The target is a dehydratase from a Chloroflexota bacterium.

Target sequence: MKTVSAAPDFESIQAGQSLPPLTKHVTVEQIQRYAEASGDRNPIHLDETFARSAGLPGVIAHGMLTMAFANQMVTDWLGERSLLKRLQGRFAGMVLPGDDVTCSATVASKDPQTRRVVINLVVANQRGEKVLNKGVAEAEYPPQRSETHAA

Starting nanobody, numbered sequentially along the chain: EVQLVESGGGLVQAGGSLRLFCAASGFGSGVLHMSWLRQAPGKRREWVALIEPSGFKNYADSVKDRFTISRDNAKNTVSLQMNSLKPEDTAIYFCARMDRSIPGGGHIFTIYWGQGTQVTVSS

Modelled complex:
Amino acid sequence: MKTVSAAPDFESIQAGQSLPPLTKHVTVEQIQRYAEASGDRNPIHLDETFARSAGLPGVIAHGMLTMAFANQMVTDWLGERSLLKRLQGRFAGMVLPGDDVTCSATVASKDPQTRRVVINLVVANQRGEKVLNKGVAEAEYPPQRSETHAA
Amino acid sequence: EVQLVESGGGLVQAGGSLRLFCAASGFGSGVLHMSWLRQAPGKRREWVALIEPSGFKNYADSVKDRFTISRDNAKNTVSLQMNSLKPEDTAIYFCARMDRSIPGGGHIFTIYWGQGTQVTVSS
Repeated sequence: MKTVSAAPDFESIQAGQSLPPLTKHVTVEQIQRYAEASGDRNPIHLDETFARSAGLPGVIAHGMLTMAFANQMVTDWLGERSLLKRLQGRFAGMVLPGDDVTCSATVASKDPQTRRVVINLVVANQRGEKVLNKGVAEAEYPPQRSETHAA
Repeated sequence: EVQLVESGGGLVQAGGSLRLFCAASGFGSGVLHMSWLRQAPGKRREWVALIEPSGFKNYADSVKDRFTISRDNAKNTVSLQMNSLKPEDTAIYFCARMDRSIPGGGHIFTIYWGQGTQVTVSS
């Protein structure tokens, strides 16, 4: 079930629930900004000639850029970034400028004692190829319900 | 068991200074990527500074030359010295750590965040 309304409170979350997916169109400009911000200036991300000479189809996005998209999907759903405590993933494929990548996620579990929510996620390109797999996000809700939906 | 705890936040007048600390516990050997981020009320989170295991440092343009990130490996802490503070620096500041592992040749990245520490700069 997808919603564009207010973020869920802990009590309303159910295992098996899907998060709203997030699709990003990847551009050279985004990749360049990420290189500046991260300090990762490996020429496979920035120099077409170098990337092709290294056997790649051209410049490729940083794997961490796709992690940033996954982060955005989860935190947009949570409504509060501070709830997200851990994000993990394995880079399984390249992302090229011009690709559309879609992040999708499902709630794996929630623990009433710790108020932790575990979310499984993947990122795939427009061809259905996974570019990030084994994705896991963990959120922790405080004892005070900051996302109440009462009136 | 893995934990990042920020401290050193508080109220300060514009032009003043603060030093934030991030204590890491429950992690294995080595300090990899450590970074500071911040989030002002009603705004998106923004990256502030990072330090790599090599010692390489980088800063967001908005804080360059005013903020300095540093690491104390003996204490397993990272700090952020903030000078010449402005009201627009008001935010919750978060420490983040990135671990990278290569089990069987695959790259697995894990990012951890702390709970944050409030910095308020009054005019």

All structures and binding effects described here are computed predictions, not measurements.

## Mutant 1: I111V

In the I111V variant, the binder's predicted hold on the target is essentially unchanged. In CDR3, I111 rests against target M64 and M67 and forms a backbone hydrogen bond with target L87. Valine, one carbon shorter, keeps the bond but loses the methionine contacts, apparently at little cost. The starting design remains the template, the best design so far, on which each new swap is made.

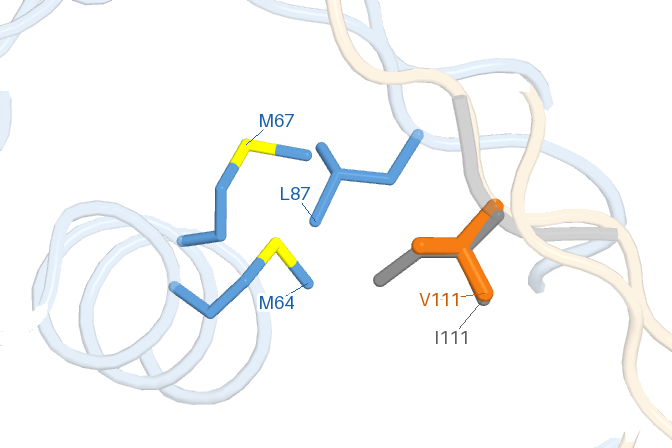
I111V beside target M64, M67 and L87, with the old side chain gray, the new one orange and target residues blue. Here and below, any dashes link polar atoms that lie close in one sampled model; the discussion ignores those that don't recur across predictions.

## Mutant 2: L50I

Introduce L50I and what you get is no real shift in predicted binding. L50 in CDR2 lies against target S38, which the isomeric isoleucine only grazes. A close fit here seems to matter little, and the template keeps leucine.

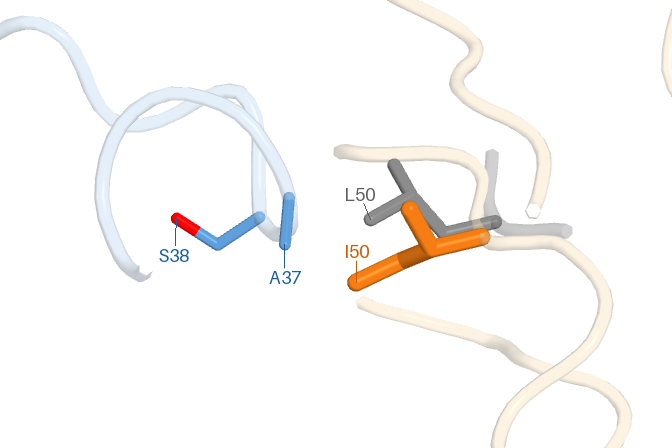
L50I beside target A37 and S38.

## Mutant 3: N58Y

When N58Y is modeled, the complex is destabilized. N58 in CDR2 hydrogen-bonds to the backbone of target E36, whereas the tyrosine mutant cannot be placed reliably on the target. A small amide may suit this stretch of backbone better than a bulky side chain. The swap is dropped.

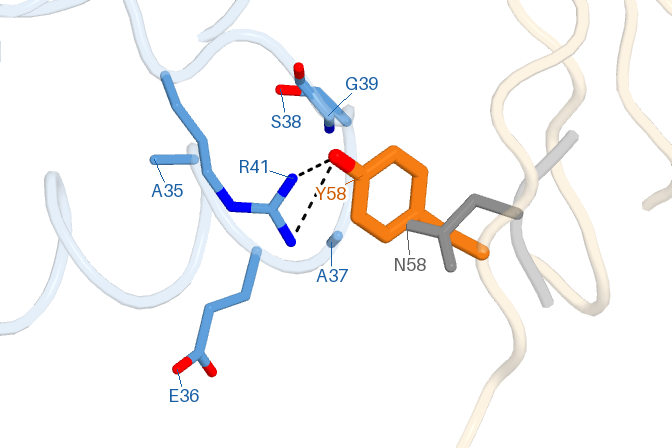
N58Y with target residues A35 through G39 and R41.

## Mutant 4: H107Q

As far as predicted binding goes, H107Q is neutral. H107 in CDR3 shares a backbone hydrogen bond with target F91, while glutamine only brushes target R90 and F91. The lost bond carries no evident penalty, so it may be marginal in this design. Histidine stays.

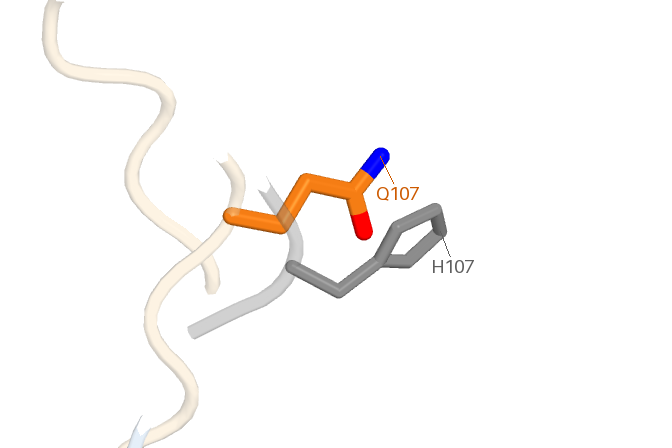
H107Q, with no target residue near enough to be drawn.

## Mutant 5: I111F

In the I111F variant, the binder's computed hold is weaker. Isoleucine fits against target M64 and M67 while its backbone pairs with target L87, but phenylalanine yields no dependable bound structure. Since the smaller valine is tolerated, the ring probably exceeds the available space. The template is unchanged.

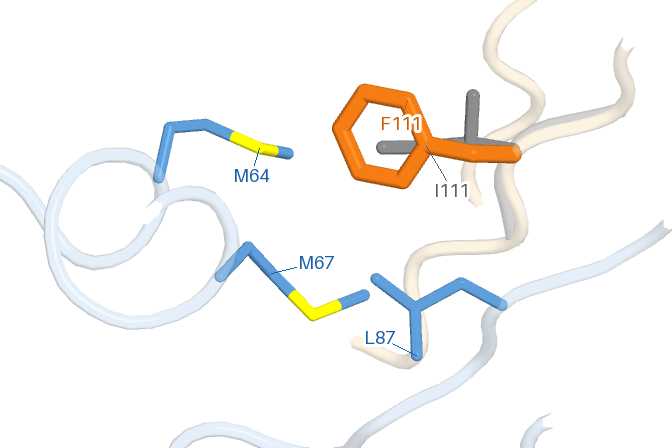
I111F beside target M64, M67 and L87.

## Mutant 6: T110F

Introduce T110F and the result is a decline in predicted binding. T110 in CDR3 lies against R86 and Q88 of a target strand and hydrogen-bonds to that Q88. Phenylalanine removes the hydroxyl and adds bulk. Either could be responsible, since the mutant's placement is uncertain. Threonine is retained.

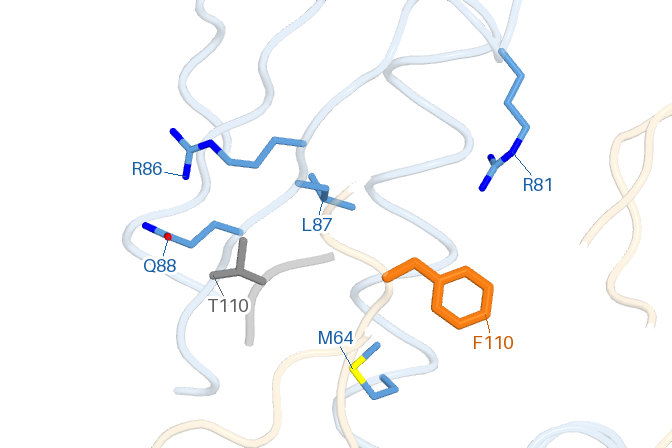
T110F laid onto the template's pose, with target M64, R81, R86, L87 and Q88.

## Mutant 7: T110E

Modeling T110E gives a less stable complex. Glutamate could in principle pair with target R86, yet no convincing arrangement replaces threonine's contacts with target R86 and Q88. A complementary charge apparently cannot make up for the loss of a short, branched, hydrogen-bonding side chain. The swap is set aside.

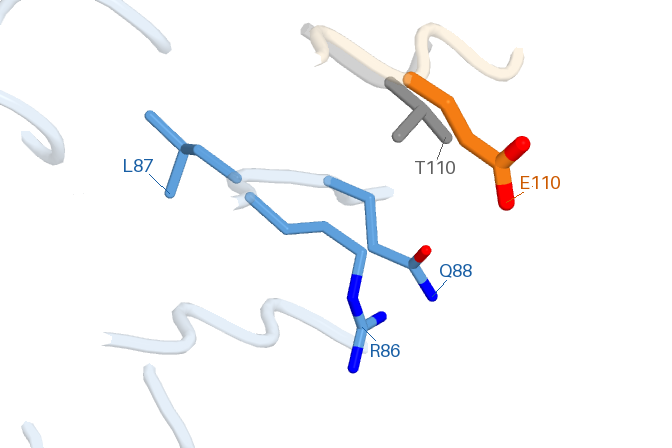
T110E beside target R86, L87 and Q88.

## Mutant 8: T110L

For binding the target, T110L is predicted to be detrimental. Leucine has no hydroxyl to offer target Q88, and the mutant's contacts cannot be assigned with confidence. It also lacks threonine's branch at the beta carbon, a feature that favors extended backbones, so shape may count alongside polarity. The template keeps T110.

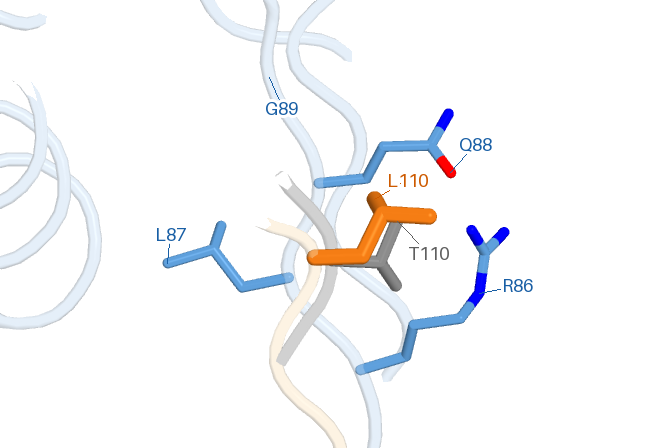
T110L superimposed on the template's pose, with target R86 through G89.

## Mutant 9: F109P

In the F109P variant, the modeled grip on the target is about the same. F109 in CDR3 touches target M64 and F91 and makes a backbone hydrogen bond with target G89. Proline gives up only the M64 contact, while binder I108 gains one with target G89. Proline has no backbone NH, so the surviving bond presumably uses its carbonyl. With no clear gain, the swap is not kept.

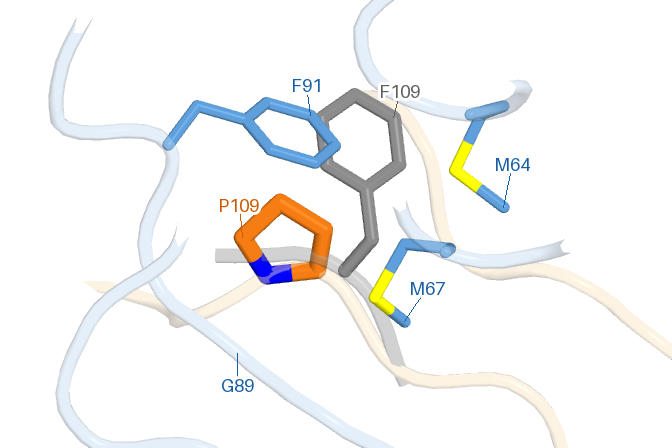
F109P among target M64, M67, G89 and F91.

## Mutant 10: I111W

Introduce I111W and predicted binding declines. Isoleucine's fit against target M64 and M67 gives way to a poorly defined complex. With valine tolerated and both aromatic residues unfavorable, the likely explanation is a size limit beside the methionines. I111 remains.

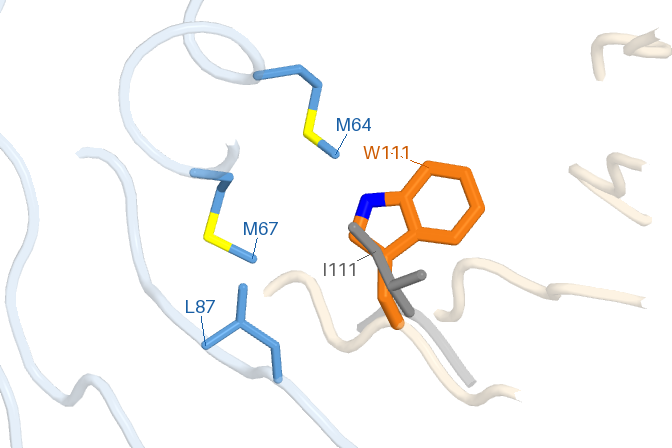
I111W beside target M64, M67 and L87.

## Mutant 11: M98S

When M98S is modeled, the complex is stabilized. M98 in CDR3 leans on target M64, whereas serine makes no lasting contact with the target, so the contacts do not explain the gain. One possibility is that a smaller residue lets the loop settle more comfortably. The M98S mutant becomes the template.

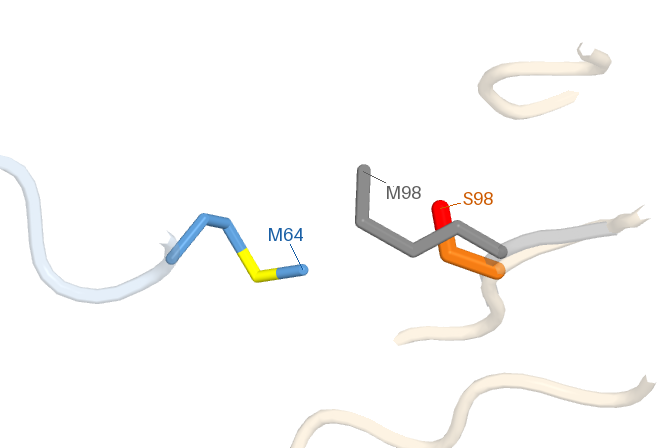
M98S near target M64.

## Mutant 12: F109I

As far as computed binding goes, F109I is neutral. In the new template, F109 touches target F91 and pairs with the backbone of target G89. Isoleucine preserves both interactions and also reaches target M67. Elsewhere, binder R45 meets target R81, and binder H107 regains its backbone bond to target F91, absent in this template. These additions bring no clear benefit, and F109 stays.

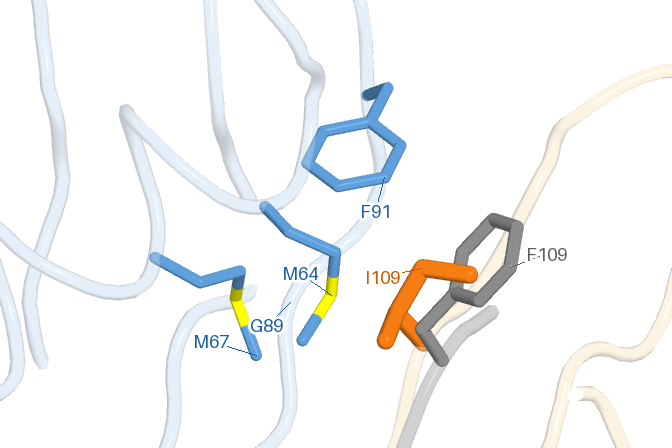
F109I among target M64, M67, G89 and F91.

## Mutant 13: F109T

In the F109T variant, the binder's expected hold is little changed. Threonine, like phenylalanine, contacts target F91 and keeps the backbone bond to target G89. Such different side chains perform alike here that the main chain probably matters most. The swap is not carried forward.

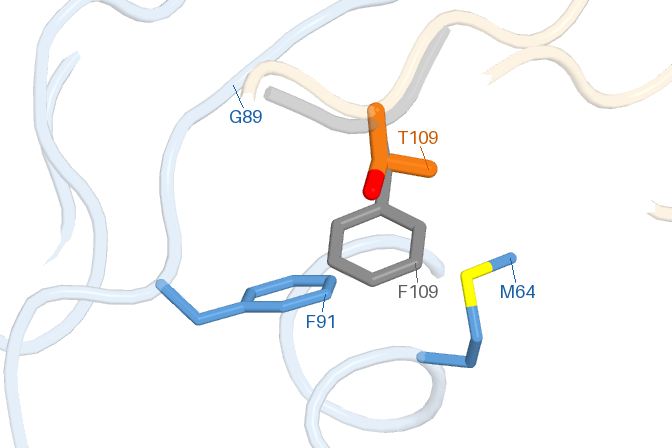
F109T beside target M64, G89 and F91.

## Mutant 14: N58R

Introduce N58R and what follows is a drop in predicted binding. In this template, N58 only skims target G39. Arginine brings a positive charge close to target R41, and a new hydrogen bond from binder Q115 to target E140 evidently does not compensate. Repulsion may contribute, although the tyrosine result suggests that bulk is also unwelcome. N58 is retained.

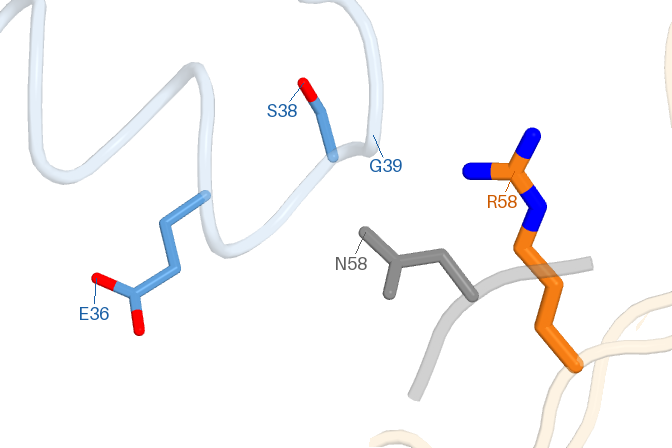
N58R near target E36, S38 and G39.

## Mutant 15: T110K

When T110K is modeled, the complex is severely destabilized. Threonine's packing against target R86 and Q88 and its hydrogen bond to the latter give way to an unreliable structure. Every replacement tried here fares worse, pointing to a need for threonine's compact shape or hydroxyl. Lysine may add repulsion from target R86. The template stands.

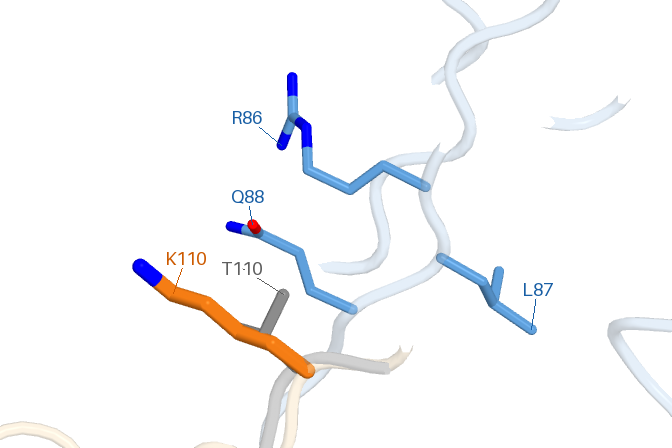
T110K beside target R86, L87 and Q88.

## Mutant 16: Y112E

For predicted binding, Y112E is highly detrimental. Y112 in CDR3 lies against target R86, and aromatic rings generally pair well with arginine's flat, charged end. Glutamate offers an opposite charge but no ring, and no trustworthy binding mode emerges. The broad surface seems more useful than the charge, and tyrosine stays.

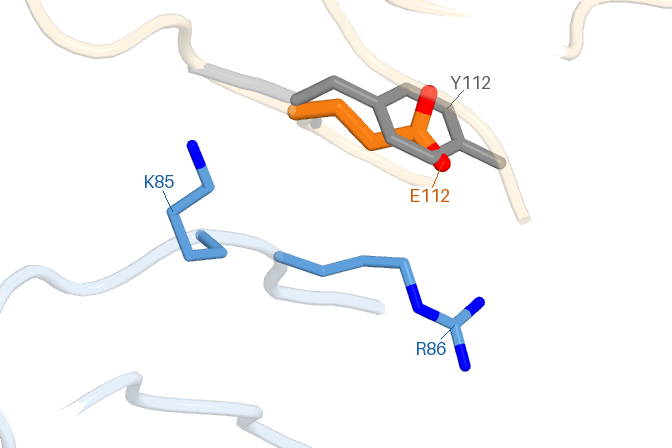
Y112E beside target K85 and R86.

## Mutant 17: Y112Q

In the Y112Q variant, the computed hold is far weaker. Replacing the ring that meets target R86 again leaves the binder's position uncertain. Because glutamine is uncharged, the loss of tyrosine explains both results better than glutamate's charge does. The swap is discarded.

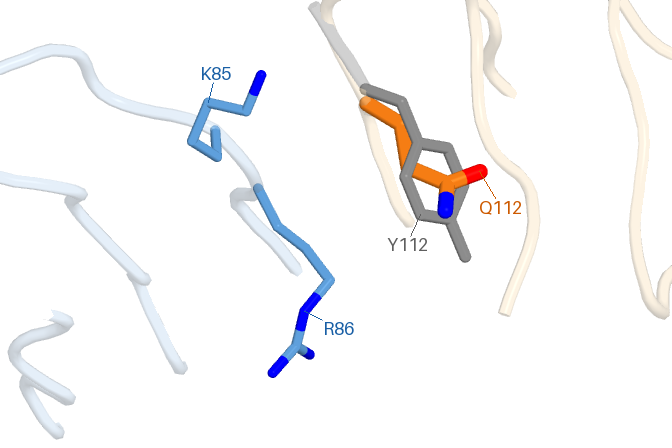
Y112Q beside target K85 and R86.

## Mutant 18: H107V

Introduce H107V and what you get is a large improvement in predicted binding. The template's H107 makes only glancing contact with target G89, R90 and F91. Valine both presses against target F91 and hydrogen-bonds to its backbone. Elsewhere, binder L32 meets target M64, binder N58 bonds to the backbone of target A37, and binder F109 trades target F91 for G63.

Unlike glutamine, which makes little difference in the starting design, valine is hydrophobic and beta-branched, so it plausibly suits both the aromatic neighbor and the strand pairing. H107V joins the template.

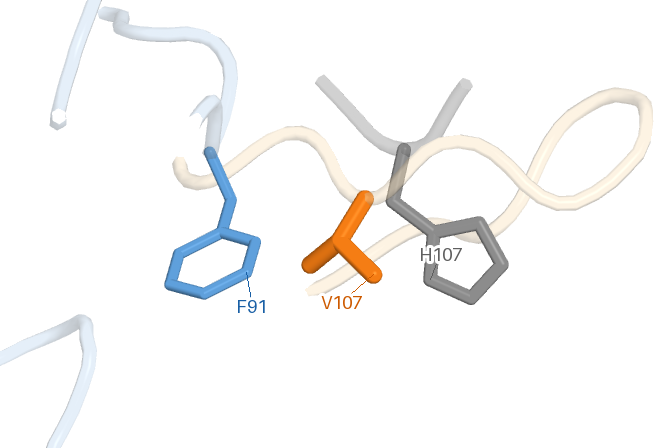
H107V beside target F91.

## The resulting design

The best design overall is M98S+H107V, which is predicted to bind far better than the starting nanobody and has a confidently modeled interface.

Final sequence: EVQLVESGGGLVQAGGSLRLFCAASGFGSGVLHMSWLRQAPGKRREWVALIEPSGFKNYADSVKDRFTISRDNAKNTVSLQMNSLKPEDTAIYFCARSDRSIPGGGVIFTIYWGQGTQVTVSS

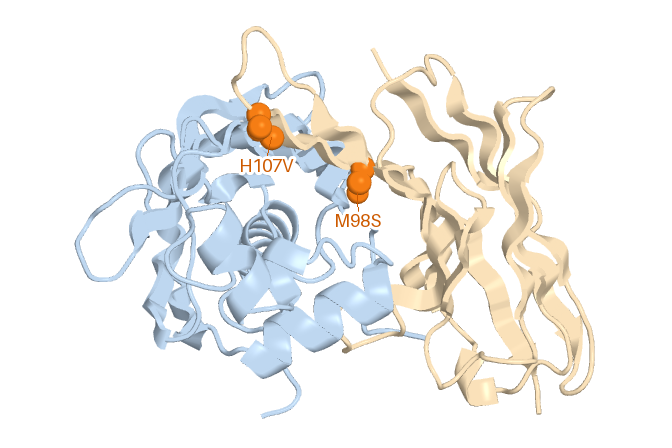
The whole complex, with the target pale blue, the binder pale orange and the M98S+H107V side chains as orange spheres.

## What the target wants

The predictions favor a binder that runs alongside the target strand from K85 to F91. Binder V107, F109, I111 and framework W113 form backbone hydrogen bonds with target F91, G89, L87 and K85, respectively. Between them, binder I108, T110 and Y112 cover target R90, Q88 and R86. I108 and W113 are never varied, so their roles rest on modeled contacts alone.

Along this binder segment, the favored side chains are a compact hydrophobic valine at 107, a hydrogen-bonding threonine at 110, a modest aliphatic residue at 111 and an aromatic tyrosine at 112. Position 109 accepts varied side chains, all of which preserve its backbone bond. Outside the segment, the predictions prefer serine to methionine at 98, favor a small amide at 58 and accept leucine or isoleucine at 50.

They argue against aromatic bulk at 111, larger or charged residues at 110, glutamate or glutamine at 112, and bulky or positive side chains at 58, near target R41.